# Designing a minibinder for a Rokubacteria S9 peptidase domain

The binder covers a largely hydrophobic surface made up of a β-strand, the helices beside it and several surrounding loops. The target is a peptidase S9 prolyl oligopeptidase catalytic domain-containing protein from unclassified Candidatus Rokubacteria, and the sequence may represent just one domain. All structures and binding effects here are computed; none are measured.

Target sequence: MVKEQRAADRVIVLGFSAGGFMAVNLGCHAPALVRGVGVAAGGPYRCGVGVDAGLQCMLGQHVNGEKSATECRGAMGASSARVRASLWHGSNDVVVNPVNLDALALMFARLAGVTASTEDRREGAVYSLYRDASGRPWLETWLIPGMGHAWSGGDIRATHTYPPGPSATERMLDFLLE

Starting binder, 78 residues: MEITEKQLEEIIKKLEKLIEEGKIEAAFIEIEKDGKIKKVFKNLSDKDFFEKIKKENEELIKKLAKYFDGELIIIKEK

In silico complex, binder last:
């Protein structure tokens, strides 16, 4: 019989757009498997209500980070596993409203019991860092000015990349791989 | 507003380098607007892992896929 993955084999999940929402969902439902999530242009756990929840999330309607934190903690059950996050969004995203970044950050901050952050400019982004009680970096957010619905960095020849911005791939890996 | 195989090329190149260096294993999952999930690239040896992810997210995928598509990348440090 195959048991759930051992703690030493926990994974990082990165997601863009719909995959961003899935990465968050996996962090809440499989905390013993997922030690960190990198989310680009996604949103918080169970945002929106009813059959039109996906559209509501995209438009930034019924997006509530506090409620999402409560529901995610409920989904985690008795698990004491903790999930780190690197969260990314473009300020000009017209597909998934950028308010989802704020709600997502609030959700993960509440899950980690962190209430304070620092904000700075990093590589042209509005960058926030949340540290846990021991001072360890736990949650970061990257708001990329001028970027639309895209993965920051990448090749100018590809759609849905943003070459002028910092590399989301490299920065997520640096942050999430201890 | 969709990620295509070309759009993923740069991300894949960076991860492939880390895989070649023996630092990570990875699986790449594409979520299409019609609700299909296909594995685009895998260097994770655990096929039960992929099926578990599909089962655990089946309802969420159905709800999201009618609005947009996306990418999911699973990374295990070696």
């Amino acid at each position: 019989m195959v048991k759930e993955q051992r703690a030493a084999d926990r994974v990082i999940v990165l997601g863009f757009s719909a995959g961003g929402f899935m990465a968050v969902n996996l962090g809440c439902h499989a905390p013993a498997l997922v030690r960190g999530v990198g989310v680009a242009a996604g949103g918080p756990y169970r945002c929106g209500v009813g059959v039109d929840a996906g559209l509501q999330c995209m438009l930034g309607q019924h997006v509530n980070g506090e409620k999402s934190a409560t529901e995610c903690r409920g989904a985690m059950g008795a698990s004491s596993a903790r999930v780190r996050a690197s969260l990314w969004h473009g300020s000009n995203d017209v597909v998934v409203n950028p308010v989802n970044l704020d709600a997502l950050a609030l959700m993960f901050a509440r899950l980690a019991g962190v209430t304070a952050s620092t904000e700075d400019r990093r590589e042209g982004a509005v960058y926030s860092l949340y540290r846990d009680a021991s001072g360890r970096p736990w949650l970061e957010t990257w708001l990329i000015p001028g970027m639309g619905h895209a993965w920051s960095g990448g090749d100018i020849r590809a759609t849905h990349t943003y070459p002028p911005g910092p590399s989301a791939t490299e920065r997520m890996l640096d942050f999430l791989l201890e | 507003m969709e990620i295509t195989e070309k759009q993923l090329e740069e991300i894949i190149k960076k991860l492939e380098k880390l895989i070649e260096e023996g630092k990570i294993e990875a699986a790449f999952i594409e979520i299409e607007k019609d609700g299909k999930i296909k594995k685009v690239f895998k260097n994770l040896s655990d096929k039960d892992f992929f099926e578990k992810i599909k089962k655990e997210n089946e309802e969420l995928i159905k709800k999201l896929a009618k609005y947009f598509d996306g990418e999911l990348i699973i990374i295990k440090e070696k």

In the starting model, the binder's strand 3 pairs with the target's strand from Ile12 to Phe16. Binder helix 2 lies across the target's Phe21, Met22 and Leu26, while helix 1 sits near the target's Trp151. Each trial mutates the baseline, the best design up to that point.

## Trial 1: G70E and L72S

With G70E and L72S, the binder is predicted to bind far more loosely, and no reliable pose emerges. In strand 3, Leu72 rests against the target's Val13, Gly19, Met22 and Ala23, while Gly70 skims the target from Phe16 to Gly19. Serine probably leaves the hydrophobic site underfilled, and glutamate may crowd the neighboring backbone. Neither is kept.

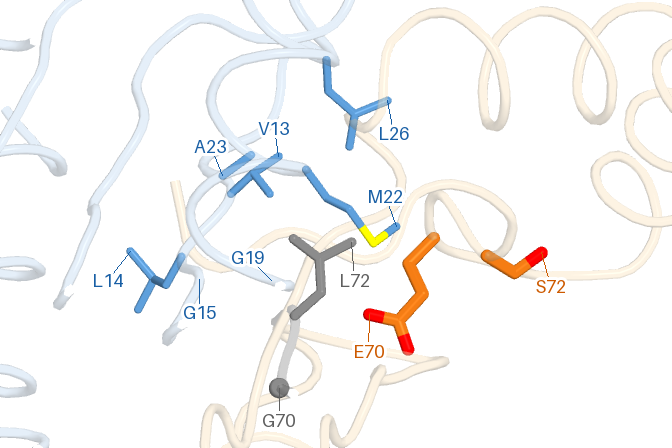
L72S and G70E overlaid on the earlier pose near the target's Val13, Gly19 and Met22, with old side chains gray, new ones orange and target residues blue. Throughout, dashed lines are the polar contacts of just the one model drawn; the text goes by what most predictions agree on, which may be fewer bonds.

## Trial 2: T4S and Q7T

Judged against the baseline, the T4S/Q7T variant's predicted hold is firmer. Gln7, in helix 1, only grazes the target's Ala158–Thr161 loop, whereas Thr7 hydrogen-bonds to the backbone of the target's Thr159. Ser4 brushes the same loop, where Thr4 has no consistent contact. The short hydroxyl side chain at position 7 may anchor the helix, though its effect is not isolated. Both mutations carry forward.

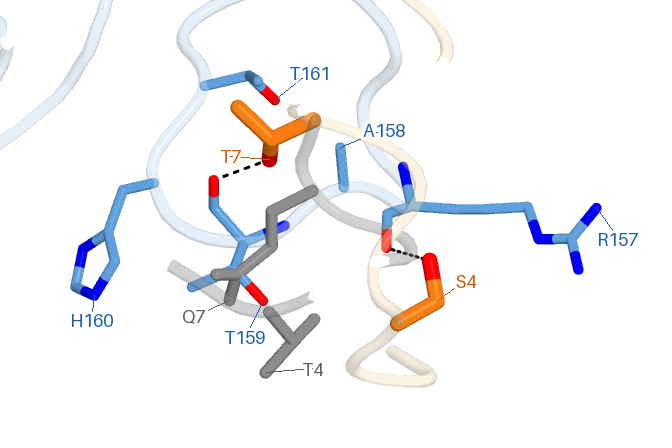
Q7T and T4S beside the target's Arg157 to Thr161.

## Trial 3: Y67D, F68V and I74V

Y67D, F68V and I74V together probably bring a large loss in predicted affinity, with no dependable pose. In the loop after helix 2, Tyr67 and Phe68 cover a target patch including Phe21, Leu55 and Met58. Ile74, in strand 3, meets the target's Val11 and Val13. Shrinking all three, and adding a charge, likely removes too much hydrophobic contact. The baseline stands.

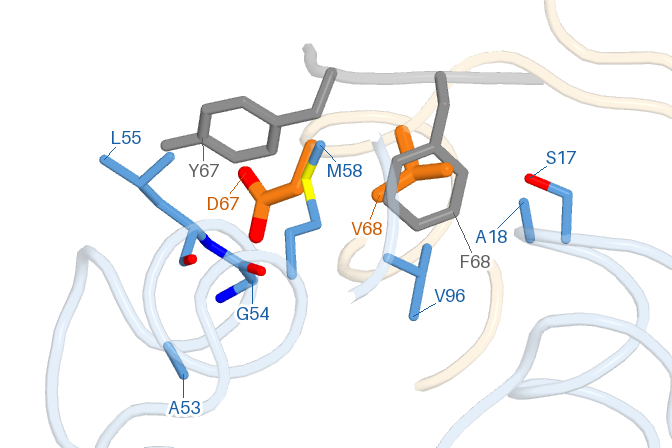
F68V and Y67D overlaid on the earlier pose near the target's Ala18, Leu55 and Met58.

## Trial 4: F49L and F68L

The binder carrying F49L and F68L is predicted to bind more tightly. Leu49, in helix 2, keeps the target's Leu33 but gives up Val11. Leu68 retains the target's Ala18, Phe21, Met58 and Val96 and lets go of Ser17. Neither site appears to need an aromatic ring, although the contacts do not explain the gain. Both leucines join the baseline.

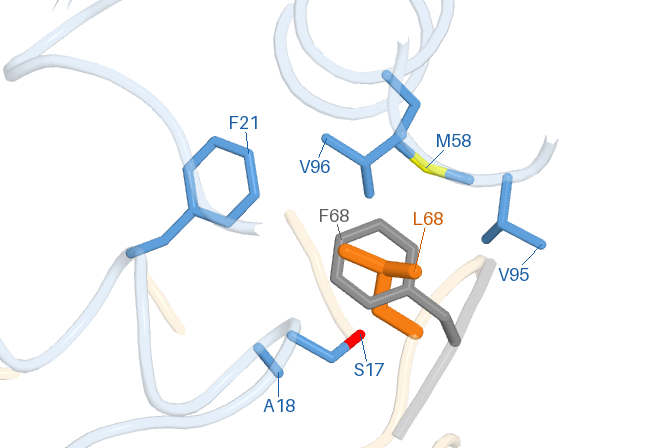
F68L among the target's Ala18, Phe21, Met58 and Val96.

## Trial 5: Y67R and L72M

Against the baseline, the modelled grip of the Y67R/L72M variant is looser. Arg67 still reaches the target's Leu55 and Met58 but loses Gly54. Met72 keeps the target's Val13 and Met22, trading Gly19 and Ala23 for Leu26. Contacts elsewhere shift in both directions. Methionine may fit the recess less snugly, or arginine may suit the nonpolar patch poorly. Both are dropped.

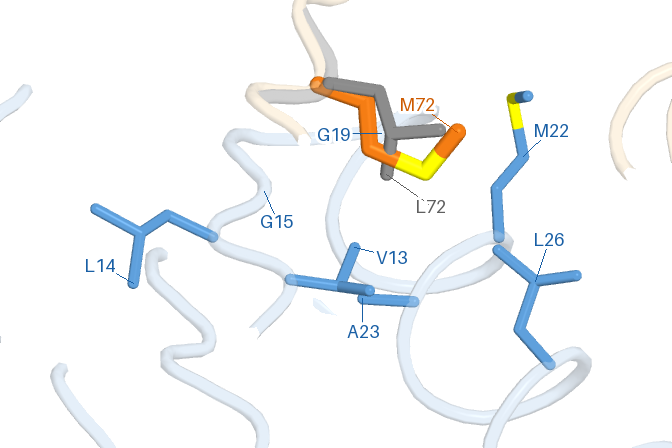
L72M near the target's Val13, Gly19, Met22 and Leu26.

## Trial 6: L60F and L68G

The likely result of L60F with L68G is a steep fall in computed affinity. Phe60, in helix 2, keeps the target's Phe21 and Asn25 but loses Met22. Gly68 abandons the target's Phe21, Met58 and Val96, leaving only a faint contact with Ala18. The emptied pocket is a plausible cause, though Phe60 may contribute. Neither carries forward.

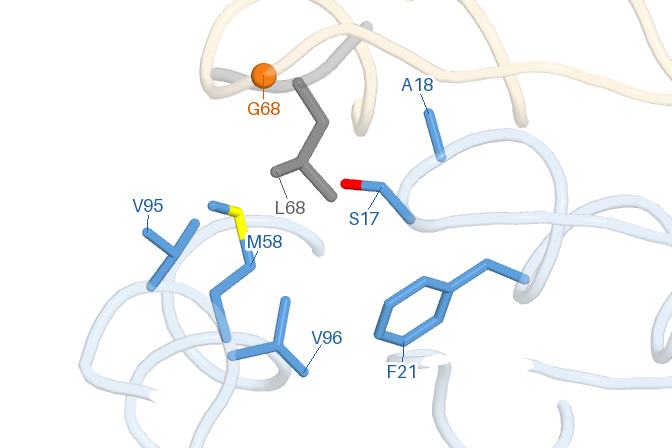
L68G at the site lined by the target's Ala18, Phe21, Met58 and Val96.

## Trial 7: E10Y, I73A and E77R

With E10Y, I73A and E77R, predicted binding is about the same as the baseline's. Unlike the loosely engaged Glu10 in helix 1, Tyr10 lies against the target's Trp151 and hydrogen-bonds to the Gly154 backbone. Ala73 preserves strand pairing with the target's Leu14 but loses the side-chain contact. Near the binder's C-terminus, Arg77 turns a salt bridge with the target's Arg35 into a like-charge encounter, while hydrogen-bonding to the Leu177 backbone. Gains and losses may cancel, and the baseline stays.

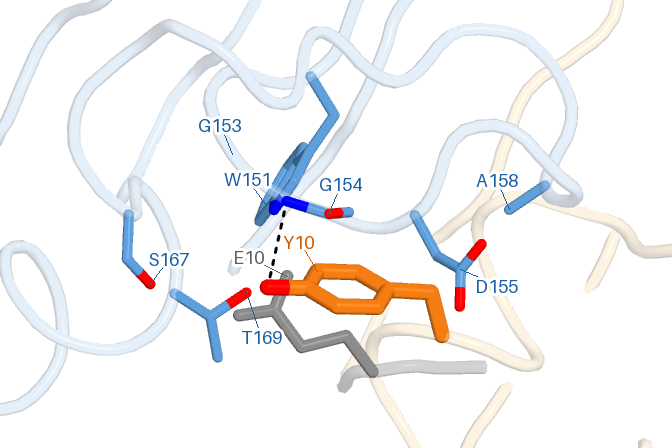
E10Y beside the target's Trp151 and Gly154.

## Trial 8: K6E and I73P

Compared with the baseline, the K6E/I73P variant's predicted hold is far weaker, and it finds no convincing pose. Lys6, in helix 1, hardly reaches the target's Ala158, whereas Ile73 pairs with the target's Leu14 backbone. Proline lacks an amide hydrogen and distorts β-strands, making it the likelier cause. Both mutations are discarded.

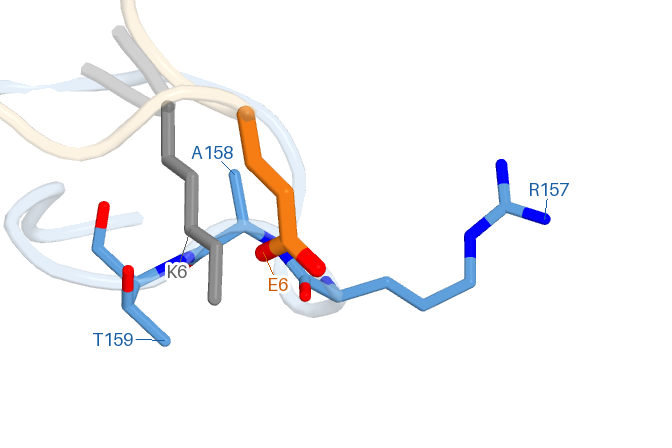
K6E overlaid on the earlier pose near the target's Arg157, Ala158 and Thr159.

## Trial 9: L60I

L60I probably makes no real difference to predicted affinity. Leu60 touches the target's Phe21, Met22 and Asn25, and Ile60 retains only Phe21. This suggests that the other contacts are dispensable here while a similar hydrophobic side chain covers the ring. Leu60 stays.

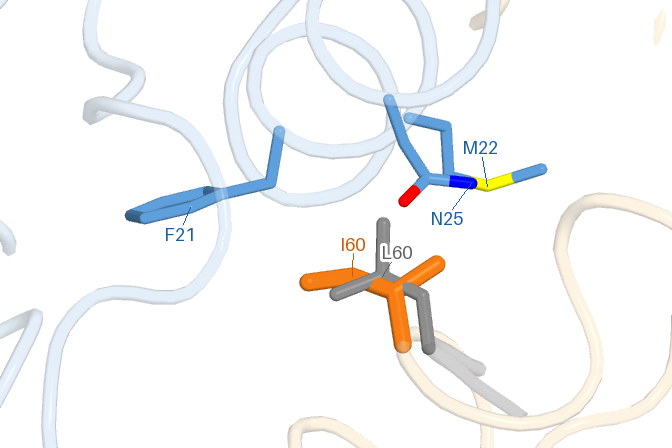
L60I next to the target's Phe21, Met22 and Asn25.

## Trial 10: E10D and I75L

The E10D/I75L binder is expected to bind much like the baseline. Asp10 sits against the target's Gly154, which Glu10 only grazes. Leu75 keeps strand 3's backbone pairing with the target's Ile12 and its contact with Leu14, and adds side-chain contact with Ile12. Both swaps preserve the chemistry, which may explain the tolerance. Neither is adopted.

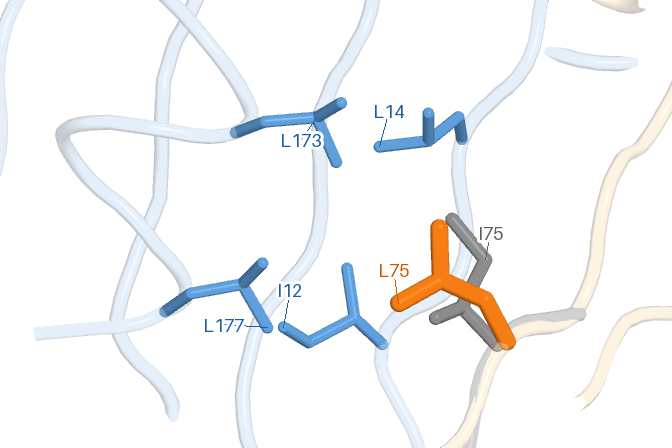
I75L near the target's Ile12, Leu14, Leu173 and Leu177.

## Trial 11: I11F, L49Y and L72I

Relative to the baseline, the modelled hold of the I11F/L49Y/L72I variant is much looser. The pose shifts, and Phe11 in helix 1 loses the contacts Ile11 makes with the target's Trp151 and Thr169. Tyr49 still meets the target's Leu33. Ile72 keeps the target's Val13 and Met22 but misses Gly19 and Ala23. Shape seems to matter as well as hydrophobicity, though no single mutation can be blamed. The baseline is unchanged.

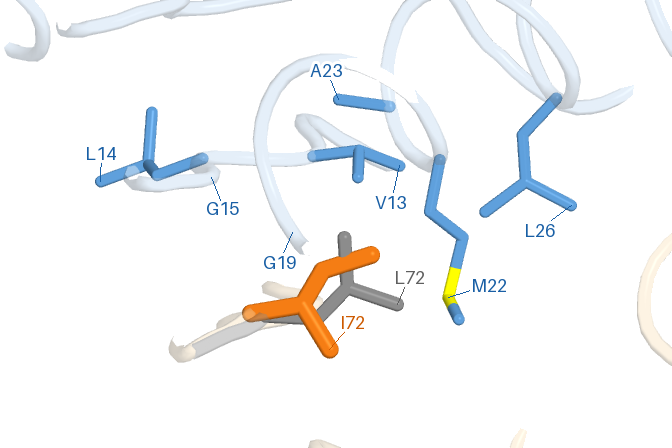
L72I near the target's Val13, Gly19, Met22 and Ala23.

## Trial 12: L64F

L64F probably brings a gain in predicted affinity. Late in helix 2, Leu64 contacts the target's Ala18 and Phe21. Phe64 gives up Ala18, keeps Phe21 and extends to the target's Gly54 and Cys57. The broad ring plausibly fills space beside the glycine that leucine leaves open. Binder Glu10 also gains a hydrogen bond to the target's Thr169. Phe64 enters the baseline.

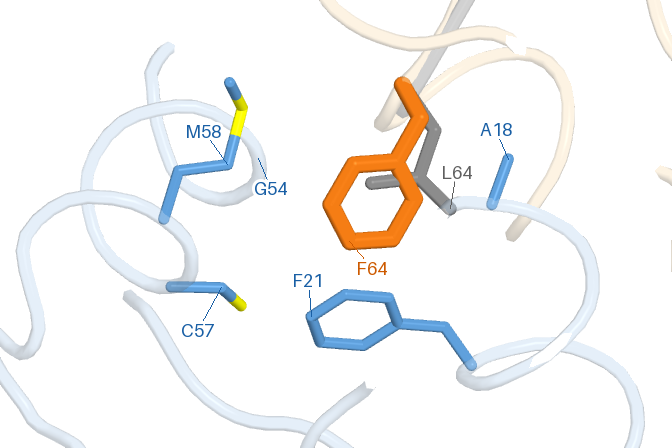
L64F among the target's Phe21, Gly54 and Cys57.

## Trial 13: K14E, K52E and L68N

With K14E, K52E and L68N, the binder is predicted to bind far less tightly. In helix 1, Glu14 hydrogen-bonds to the target's Thr169 but forfeits Lys14's salt bridge with Glu170. In helix 2, Glu52 largely withdraws from the target's Leu33. Asn68 exchanges leucine's hydrophobic contacts for hydrogen bonds to the target's Ser17 and His149. The new polar bonds apparently fail to repay these losses, and none of the mutations is kept.

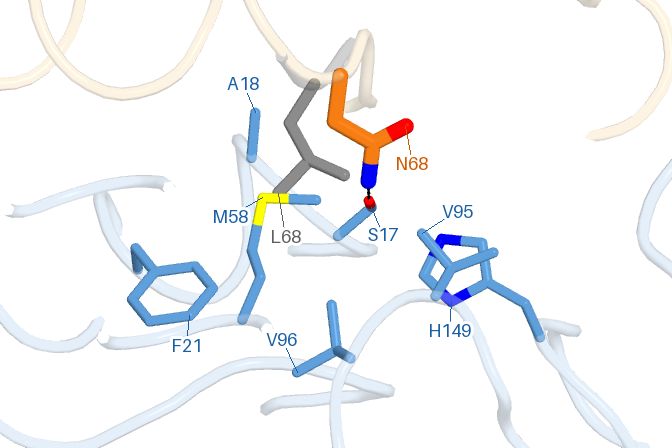
L68N near the target's Ser17, Phe21, Met58 and His149.

## Trial 14: L49Y, N57L and I73V

Judged against the baseline, the L49Y/N57L/I73V variant's computed grip is far weaker. Asn57, in helix 2, lies against the target's Met22 and Leu26 and hydrogen-bonds to Asn25, while Leu57 merely brushes Leu26. Tyr49 loses the target's Leu33, and Val73 retains only backbone pairing with the target's Leu14. Other helix 2 contacts also disappear, suggesting that the helix sits less well. The baseline remains.

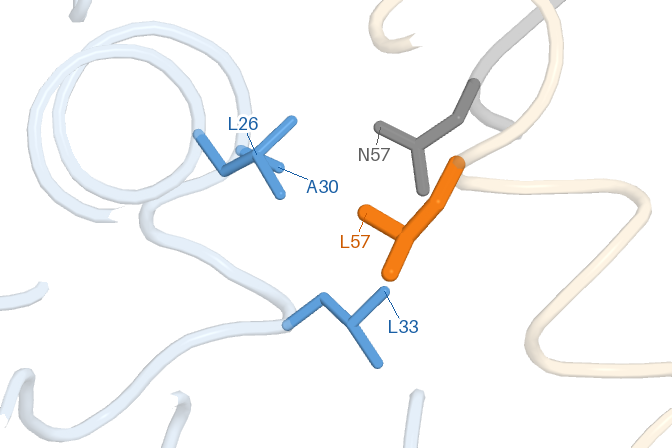
N57L near the target's Leu26, Ala30 and Leu33, with the old binder overlaid on the new pose.

## Trial 15: E77L

E77L probably causes a large drop in predicted affinity. Glu77 forms a salt bridge with the target's Arg35 and touches Leu177. Leu77 instead pairs with the target's Arg10 backbone and leans against Arg10, Ile12 and Arg35. Distant contacts also lapse, including binder Asn57 with the target's Leu26. The lost charge pair may matter, but local contacts do not fully explain the drop. Glu77 is retained.

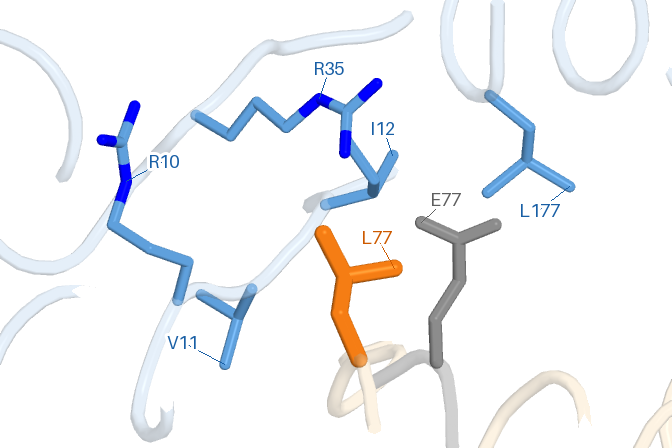
E77L near the target's Arg10, Ile12, Arg35 and Leu177.

## Trial 16: L72Y and I75T

The L72Y/I75T binder is predicted to bind much more loosely, with no trustworthy pose. Tyrosine is probably too bulky for Leu72's recess by the target's Gly19 and Ala23. Threonine puts a hydroxyl where Ile75 meets the target's nonpolar Leu14. Either could unseat strand 3, and both are dropped.

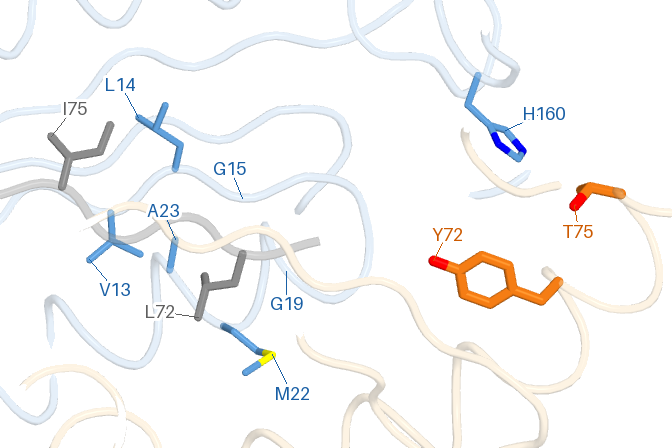
L72Y and I75T overlaid on the earlier pose near the target's Val13, Leu14, Gly19 and Ala23.

## Trial 17: I73E

Against the baseline, the I73E variant's predicted hold is far looser, and the model cannot place it reliably. Ile73 meets the target's Leu14 through both backbone and side chain. Alanine is tolerated here in trial 7's combination, so the likely problem is a charge against a hydrophobic surface, more than lost bulk. Ile73 stays.

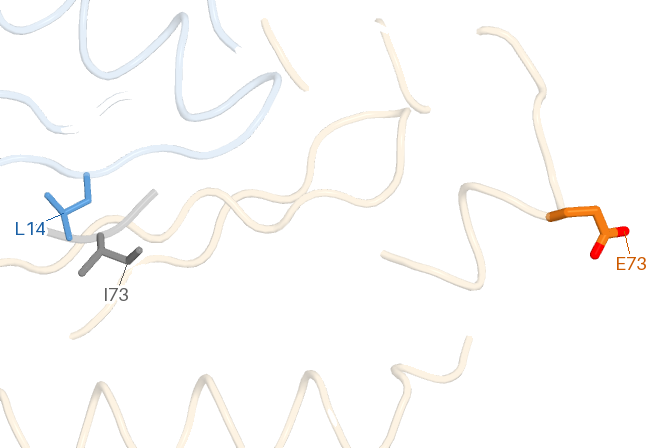
I73E overlaid on the earlier pose beside the target's Leu14.

## Trial 18: K6E, E32I and E77L

K6E, E32I and E77L together probably raise predicted affinity. In strand 1, Ile32 reaches the target's Met22, where Glu32 has no consistent contact, while binder Ile31 lets go of it. Glu6 remains marginal beside the target's Ala158. Leu77 repeats its trial 15 contacts, and binder Ile3 gains the target's Phe16 and Trp151. Since E77L alone fares badly, the gain depends on one or both companions, plausibly the hydrophobic Ile32. All three carry forward.

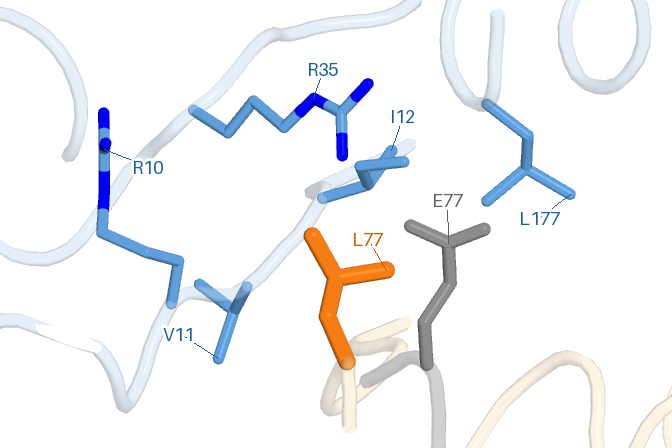
E77L beside the target's Arg10, Val11, Ile12 and Arg35.

## The resulting design

The best design overall is the trial 18 variant, carrying T4S, K6E, Q7T, E32I, F49L, L64F, F68L and E77L. It is predicted to bind far better than the starting binder, with a confidently modelled interface.

Final sequence: MEISEETLEEIIKKLEKLIEEGKIEAAFIEIIKDGKIKKVFKNLSDKDLFEKIKKENEELIKKFAKYLDGELIIIKLK

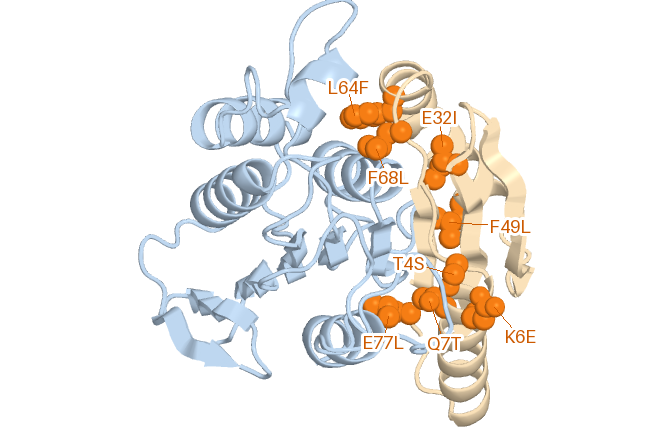
The final complex, with the target pale blue, the binder pale orange and side chains that differ from the start as orange spheres.

## What this target wants

The predictions favor an unbroken binder strand paired with the target's Ile12–Phe16 backbone, with nonpolar side chains at binder positions 72 to 75. Leucine looks best at 72: every replacement comes with weaker predicted binding, though always alongside other mutations. Glutamate at 73 is strongly disfavored, and proline probably is too.

Around the target's Phe21, Gly54 and Met58, the models favor Phe64, Tyr67 and Leu68, with leucine or isoleucine at 60. Phe64 is the only gain traced to a single mutation. Small or polar residues at 68 and charges at 67 appear only in weaker predicted binders.

Elsewhere, the favored design places Ile32 on the target's Met22, Leu49 on Leu33 and Ile11 on Trp151. Its polar support comes from Asn57 bonding to the target's Asn25, Lys14 pairing with Glu170, and Thr7 beside the Ala158–Thr161 loop. The predictions argue for caution with tyrosine at 49, and for keeping Glu77's salt bridge unless other changes compensate for its loss.